The target is the IroE protein from Cytobacillus.

Target sequence: MMGDGKVLHGEIQQWTVHSKTKQDYVISIHMPESPPPPEGYGVLYVLDGDAYFQLIKEVIRLQAKRSAKTGVSEVIIVGIGYGAKDFHSRRVFDFTPPAESDQLPLRPDGSAWGDTGGAEQFYNFIDYELKPAINKEFPVNQENQSLFGHSLGGLFTLMTMMKNPTSYQAYFACSPSIWWNGEALMQEVPAFMERFEQRHENLDIRLFLAAGGDEKEHLLIAVRKYYEKINEMEQLSVIYKEIEGENHASIIPTVLSTGLRFLR

Starting nanobody, numbered sequentially along the chain: QVQLVESGGGVVQPGRSLRLSCAASGFAIVLYVMGWYRQAPGKQRELVASIGILKGRTNYADSVKGRFTISRDNSKNTMYLQMNSLKPEDTAVYYCAKENLTTPGVIDYWGQGTQVTVSS

Computed backbone of the complex, before any changes:
């Protein structure tokens, strides 16, 4: 029985949160059952909380029972969702930088993407409002923060890392839409690499990239190109997994165990 | 831009009730410590009640405990103060306040205030 979200194991609490982007969020928080370590709990921020919060929560719950074997630890899980039918248009706006319409392919159904360009505002909401509130309310380890995103959320995850790599210590970008806007993200890579070398010489920053082997060709080409460039950086721990037989819709459950292990 | 708009003040007789509202825009009240303050003529502004981040732990000044109740409706981004058993000493201008997220006790923004007068 696919239950109502209010009858779940562990403590799950949800809040409706207004933001400057004029989009309301439904923030879901799951607290570990064990007491916090002396340094505080790690925190995993989950983009597209409507789709992925419950799945990720249950995988962590199961595997963290045997943490010494699985390498997956108990963490606070913060899902960032919308709770509404129009979440598709809301996520497109939140996850993307401004784009010119002639640089975007149409959706598979032939329609346009709608409003774009909200990524800076969404980053600011998370970094200047949501994260500080979580850090203040819960016993968190601010040195063990992770971000998960898929597709356009994966693009946003990479944009976040490249904008300020110390915002999190680990990034899990699954099938990231690097093809977005004529691969504009790739144009920022050289400047990111230069800034990272100058500012972050001994940082423990981790990136887990994943894609399905049956993804659309232009997505795979872009992800592989990004990986090959970013992997040149010795100071950034990068893992890429391309999973044969998986596609854009099927990739996440297959890679979760591996990806979560790398978040610590 | 941040705005805090109070409403619900007025003139009432002792023992009556009033409910104040604070409609907020430009930020999400659930992510901040929010408070009601009041300032009587010739006195300094004082905290009446506060409600905390997320879980919403409440605190009250001793003078209002048991009579006043702070609450919020996150879907309307609005905070409330239910004031029961009002006394003449509750007469003041009541202000809605948004606390700084990182510096406890520091108020970022104030509303313009709403007058509450308790007199026979």
């Amino acid at each position: 029985m696919m239950g109502d979200g209010k009858v779940l194991h562990g403590e799950i609490q949800q809040w409706t949160v207004h933001s400057k982007t004029k989009q309301d969020y439904v923030i879901s928080i799951h607290m570990p059952e064990s007491p916090p370590p002396p340094e505080g709990y790690g925190v995993l921020y989950v983009l597209d909380g409507d789709a992925y919060f419950q799945l990720i929560k249950e995988v962590i719950r199961l595997q963290a029972k045997r943490s010494a074997k699985t390498g997956v630890s108990e963490v606070i899980i913060v899902g960032i969702g919308y709770g509404a039918k129009d979440f598709h248009s809301r996520r497109v706006f939140d996850f993307t930088p401004p784009a010119e319409s002639d640089q975007l392919p149409l959706r598979p159904d032939g329609s346009a993407w709608g409003d774009t360009g909200g990524a800076e505002q969404f980053y600011n909401f998370i970094d200047y409002e949501l994260k500080p509130a979580i850090n203040k309310e819960f016993p968190v380890n601010q040195e063990n923060q992770s971000l998960f995103g898929h597709s356009l959320g994966g693009l946003f995850t990479l944009m976040t890392m490249m904008k300020n790599p110390t915002s999190y210590q680990a990034y899990f970008a699954c099938s990231p839409s690097i093809w977005w806007n004529g691969e504009a993200l790739m144009q920022e890579v050289p400047a990111f690499m230069e800034r990272f070398e100058q500012r972050h010489e001994n940082l423990d920053i981790r990136l887990f990239l994943a894609a399905g082997g049956d993804e659309k060709e232009h997505l795979l080409i872009a992800v592989r190109k990004y990986y090959e460039k970013i992997n040149e950086m010795e100071q950034l721990s990068v893992i890429y997994k391309e999973i044969e037989g998986e596609n854009h819709a099927s990739i996440i459950p297959t890679v979760l165990s591996t990806g979560l292990r790398f978040l610590r | 831009q941040v705005q805090l708009v109070e409403s619900g003040g007025g003139v009432v007789q002792p023992g009556r009730s009033l409910r104040l509202s604070c409609a907020a825009s430009g930020f999400a009240i659930v992510l901040y410590v929010m408070g009601w303050y009041r300032q009587a003529p010739g006195k300094q502004r004082e905290l009446v009640a506060s409600i905390g981040i997320l879980k919403g732990r409440t605190n009250y000044a001793d003078s209002v405990k048991g009579r006043f109740t702070i609450s919020r409706d996150n879907s309307k981004n609005t905070m409330y103060l239910q004031m029961n058993s009002l006394k003449p000493e509750d007469t003041a201008v009541y202000y809605c306040a948004k606390e700084n997220l990182t510096t406890p006790g520091v108020i970022d923004y104030w509303g313009q205030g709403t007058q509450v007068t308790v007199s026979s």

All structures and binding effects described here came from computation, not from measurement.

## Design 1: Ala28Thr

The binder's Ala28, in CDR1, rested against target Val17 and His18. Replacing it with threonine was expected to hurt badly. No reliable binding pose emerged, so contacts could not explain the result, though a branched side chain may have been too bulky here.

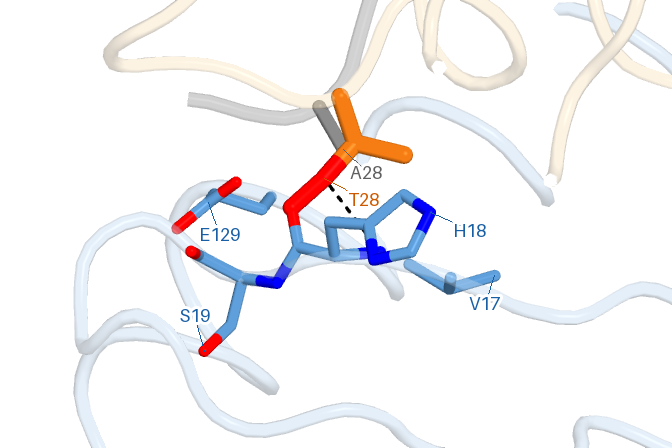
Ala28Thr near target Val17, His18 and Glu129, with the old side chain gray, the new one orange and target residues blue. In every panel, a dashed line is a polar contact in that particular model; the text counts only contacts that most of the models share.

## Design 2: Tyr32His

Tyr32, also in CDR1, hydrogen-bonded to Glu129 on a target helix. With histidine there, the design came out ahead in the prediction and became the parent. His32 kept the bond, and the backbone of binder Ala28 gained one to Glu129, while binder Leu101 lost its backbone bond to target Lys136. The smaller ring may have let CDR1 settle closer to the helix.

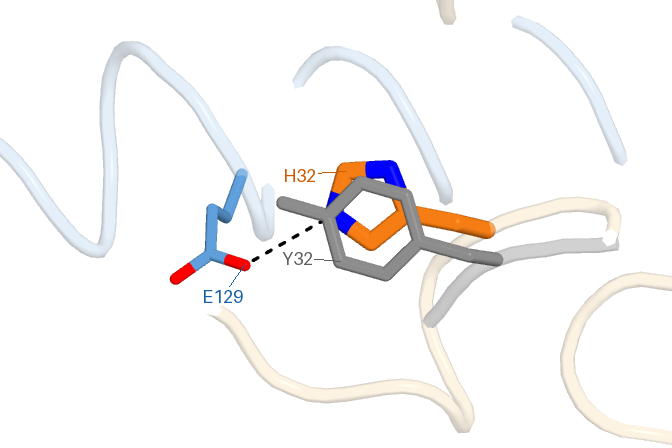
Tyr32His beside target Glu129.

## Design 3: Leu31Tyr

Leu31 of CDR1 sat among target Val17, Phe125, Glu129, Leu130 and Ala133, between a strand and the helix. Tyrosine was expected to reduce affinity sharply. The variant could not be placed with confidence; plausibly, this largely nonpolar recess could not accept a longer ring with a polar tip.

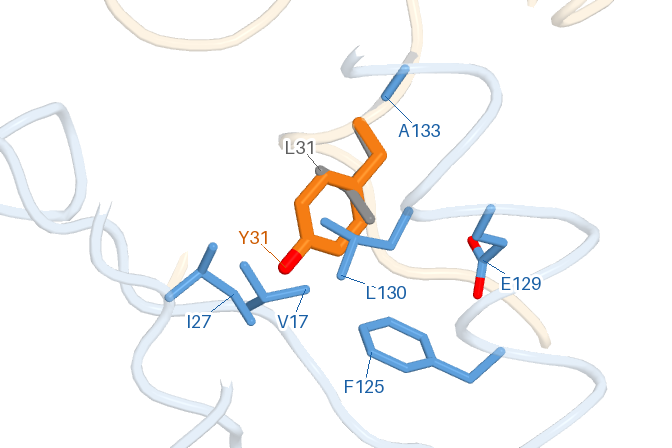
Leu31Tyr laid onto the parent's pose, among target Val17, Phe125, Glu129, Leu130 and Ala133.

## Design 4: Ile53Lys

In CDR2, Ile53 lay against Ala133 and Lys136 of the target helix. The lysine variant came out far behind in the prediction. Its pose was uncertain, but losing a hydrophobic contact and putting a positive charge beside Lys136 could both have contributed.

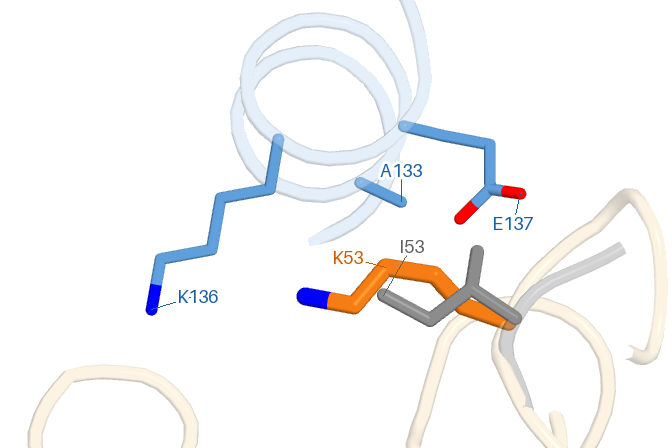
Ile53Lys with target Ala133, Lys136 and Glu137.

## Design 5: Lys55Leu

In the parent, Lys55 of CDR2 only grazed target Gln13, Trp15 and Glu137. Leucine was expected to enhance affinity, and the edit was carried forward. Leu55 nestled against target Gly5, Lys6, Val7, Glu137 and Phe138 and made a backbone hydrogen bond to Glu137. Binder Arg57 also gained a hydrogen bond to the Gly5 backbone and a salt bridge with Glu137. An uncharged side chain could probably bury itself between these target segments, where lysine would have paid heavily to shed its water.

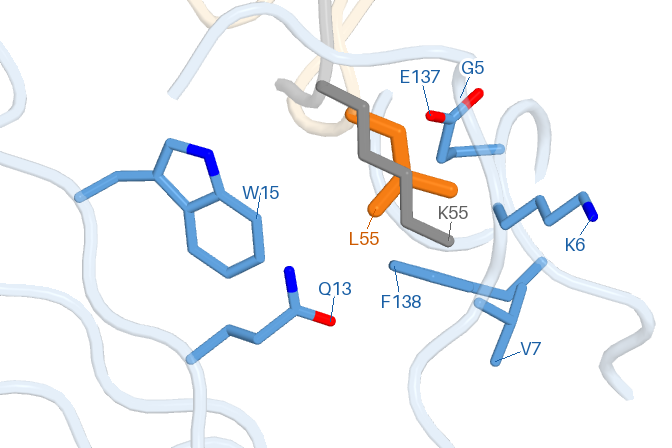
Lys55Leu among target Gly5, Lys6, Val7, Trp15, Glu137 and Phe138.

## Design 6: Val33Leu

Val33 in CDR1 made only glancing contact with target Lys136. Leucine came out about level in the prediction, so the parent stayed. Leu33 found no lasting contact, and binder Ala28 slipped off target Val17. Position 33 seemed peripheral.

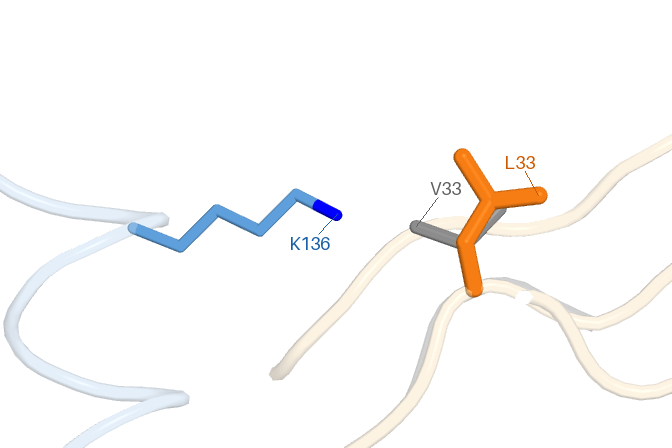
Val33Leu near target Lys136.

## Design 7: Leu54Met

Leu54 in CDR2 touched target Trp15, Glu137 and Phe138, and its backbone hydrogen-bonded to Trp15. Methionine was expected neither to help nor to hurt, and was not kept. Met54 preserved both Trp15 interactions and exchanged the others for target Ile134, while binder His32 lost its bond to target Glu129. The flexible, nonpolar chain apparently offered comparable packing.

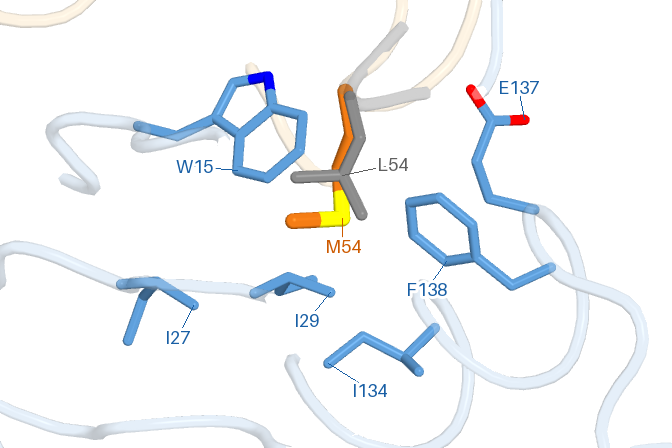
Leu54Met with target Trp15, Ile134, Glu137 and Phe138.

## Design 8: Ala28His

The parent's Ala28 touched target Val17 and His18 and made a backbone hydrogen bond to Glu129. Histidine put the design far behind in the prediction. Yet His28 kept those contacts, reached target Ser19 and Phe125, and added hydrogen bonds to Glu129 and the His18 backbone. Binder Ser75 also gained a backbone bond to His18. However, binder Leu31, Leu55 and Asn74 lost contact with target Val17, Phe138 and Thr16, respectively. The ring may have won local contacts by wedging the wider interface apart.

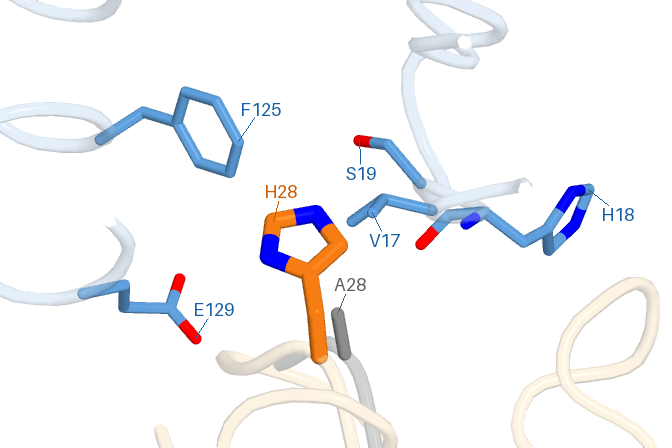
Ala28His among target Val17, His18, Ser19, Phe125 and Glu129.

## Design 9: Thr103Arg

Thr103 in CDR3 had no persistent contact with the target. Arginine left predicted affinity essentially unchanged, and the parent was retained. Arg103 found no partner either, which probably explained the indifference. The salt bridge between binder Arg57 and target Glu137 disappeared, suggesting that it was dispensable.

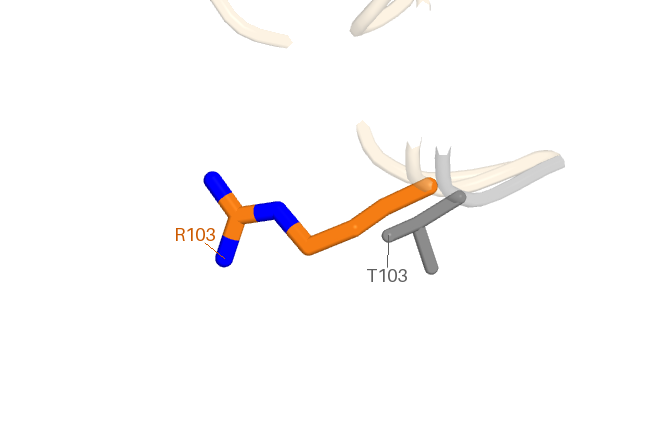
Thr103Arg, with no target residue close enough to draw.

## Design 10: Asn100His

Asn100, also in CDR3, merely brushed target Lys136. The histidine variant tied roughly with the parent in the prediction and was set aside. His100 stayed just as marginal, and binder Ala28 lost contact with target Val17. Neither side chain seemed to contribute much at position 100.

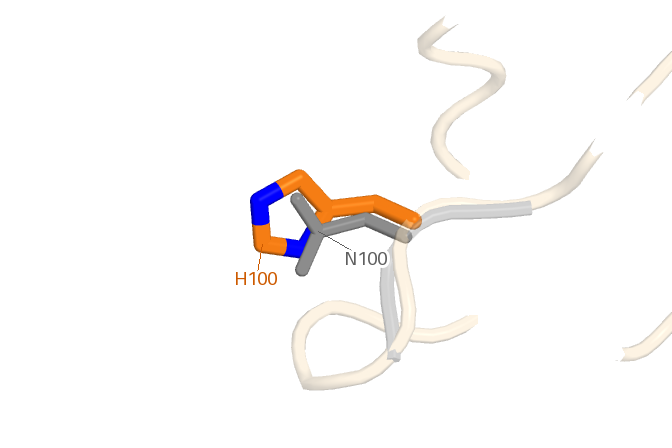
Asn100His, with no target residue near enough to be shown.

## Design 11: Val30Ile

Val30 of CDR1 lay on Trp15 and Val17 of a target strand. Isoleucine, just one carbon larger, was expected to reduce affinity greatly. Ile30 touched the same residues and binder Leu55 reached Trp15, but binder Ala28 and Asn74 came away from target Val17 and Thr16, respectively. The extra bulk may have lifted these neighbors off the strand.

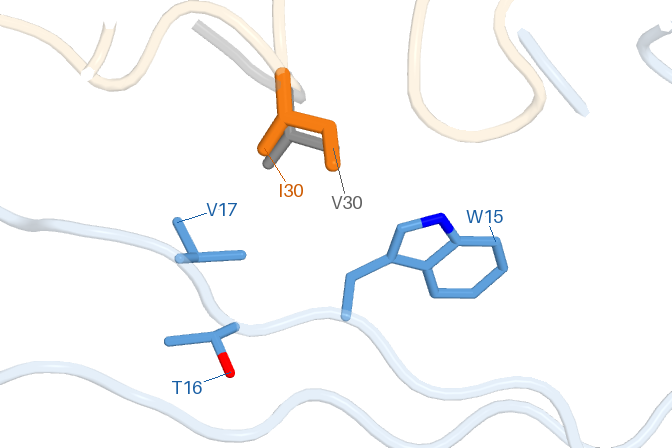
Val30Ile against target Trp15, Thr16 and Val17.

## Design 12: His32Tyr

This edit restored the starting tyrosine in place of His32, which hydrogen-bonded to target Glu129. It was expected to help, and the design became the parent. Tyr32 kept the bond, binder Leu55 gained contact with target Trp15, and binder Ala28 lost its backbone bond to Glu129. Histidine had been favored alongside Lys55 and tyrosine alongside Leu55, so the preferred ring may have depended on how CDR2 was seated.

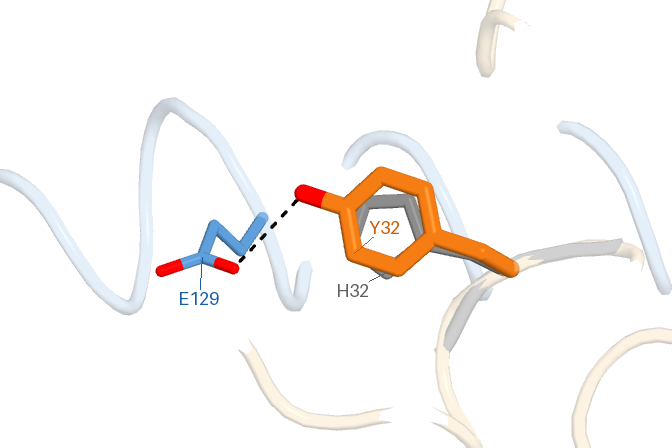
His32Tyr beside target Glu129.

## Design 13: Leu55Trp

Binder Leu55 now contacted target Gly5, Lys6, Val7, Trp15, Glu137 and Phe138, with a backbone bond to Glu137. Tryptophan came out far behind in the prediction. Trp55 retained only Gly5, Lys6 and Trp15. Binder Arg57 lost its bond to Gly5 and binder Ala28 left target Val17, although binder Asn100 gained a backbone bond to target Lys136. The broad indole was probably too large for the space leucine had filled.

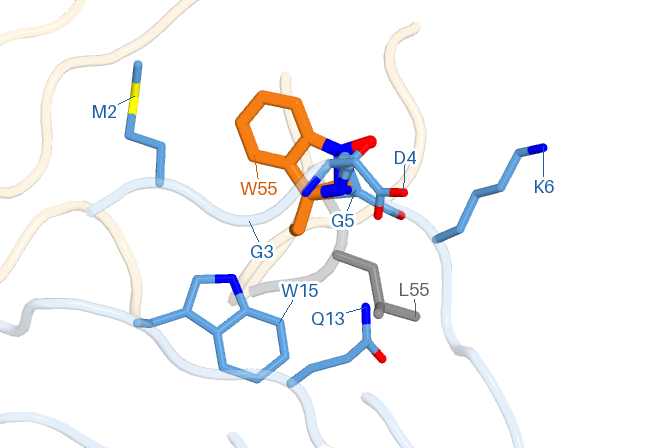
Leu55Trp near target Asp4, Gly5, Lys6, Gln13 and Trp15.

## Design 14: Leu54Ile

Binder Leu54, against target Trp15, Glu137 and Phe138, was exchanged for its isomer. The edit was expected to hurt severely. Ile54 kept those contacts and the backbone bond, even adding target Ala133 and Ile134, but binder Ile53 lost Glu137 and binder Leu55 lost target Lys6. Branching next to the backbone may have disturbed the seating of CDR2.

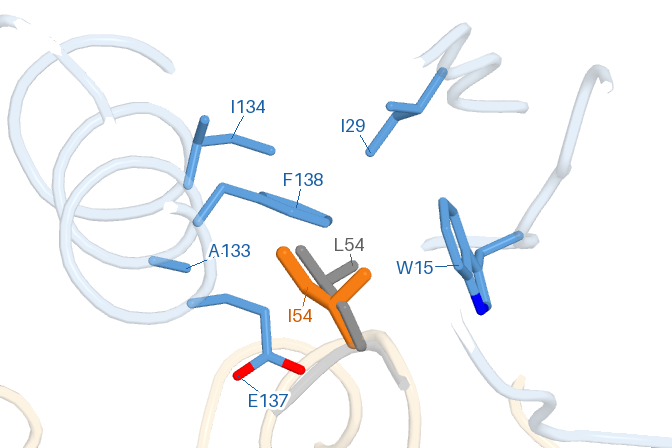
Leu54Ile among target Trp15, Ala133, Ile134, Glu137 and Phe138.

## Design 15: Val30Leu

Binder Val30 still rested on target Trp15 and Val17. With leucine, predicted affinity fell steeply. Leu30 touched only Trp15, while binder Ala28 lost Val17 and framework Asn77 lost target His18. As with isoleucine, a larger side chain seemed to prevent a close fit along the strand.

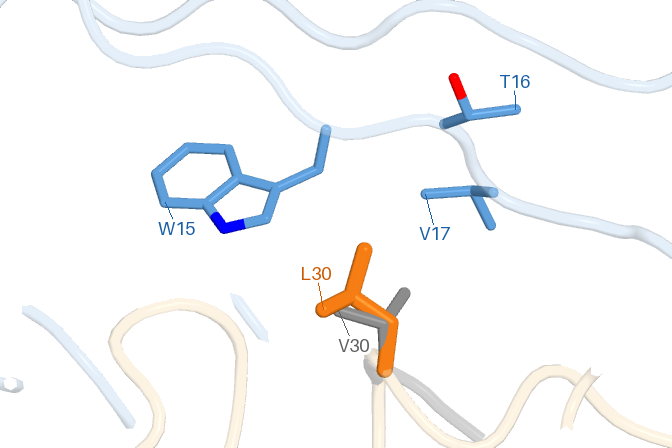
Val30Leu against target Trp15, Thr16 and Val17.

## Design 16: Leu54Val

Valine shortened binder Leu54, which had contacted target Trp15, Glu137 and Phe138. This design came out far behind the parent in the prediction. Val54 kept Phe138 and both Trp15 interactions but no longer reached Glu137, and binder Leu55 lost its backbone bond to that residue. Valine and isoleucine both branch at the beta carbon, unlike leucine and methionine, so shape likely mattered beyond hydrophobicity alone.

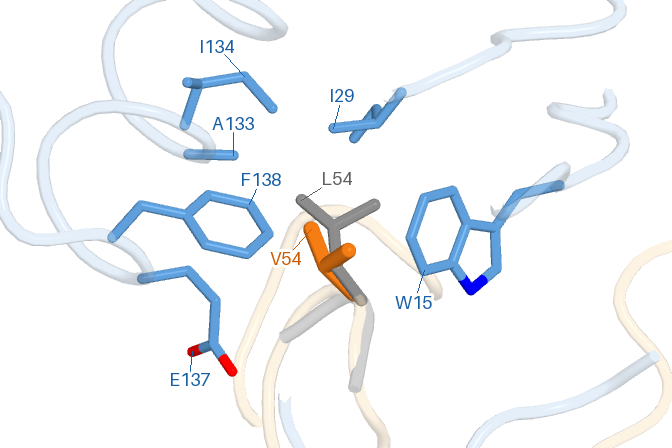
Leu54Val with target Trp15, Ile134, Glu137 and Phe138.

## The final design and the target's preferences

Design 12 was the best overall and came out far ahead of the start in the prediction. Because position 32 had returned to tyrosine, its only net edit was Lys55Leu.

Final sequence: QVQLVESGGGVVQPGRSLRLSCAASGFAIVLYVMGWYRQAPGKQRELVASIGILLGRTNYADSVKGRFTISRDNSKNTMYLQMNSLKPEDTAVYYCAKENLTTPGVIDYWGQGTQVTVSS

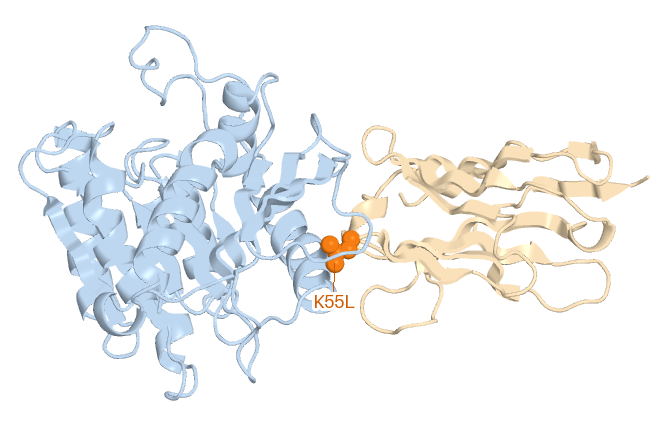
The final complex, with the target pale blue, the binder pale orange and the side chain changed by Lys55Leu as orange spheres.

The predictions favored a closely fitted, mostly hydrophobic surface built from CDR1 and CDR2. In CDR1, this meant small side chains, Ala28 and Val30, along target Trp15 to His18, and Leu31 between strand and helix. Every enlargement tried at these positions was expected to hurt greatly. Position 32 suited a ring able to hydrogen-bond to target Glu129, with tyrosine preferred once Leu55 was present.

In CDR2, the predictions favored nonpolar Ile53 against the helix, leucine or methionine at 54 beside target Trp15, and Leu55 bridging the target's Gly5 to Val7 loop and its Glu137 and Phe138. Binder Arg57, Asn74, Asn77 and Leu101 supplied further contacts but were never edited, while the edits at 33, 100 and 103 made little difference. The choices to avoid, by these predictions, were extra bulk at 28, 30 or 31, lysine at 53, beta branching at 54, and lysine or tryptophan at 55.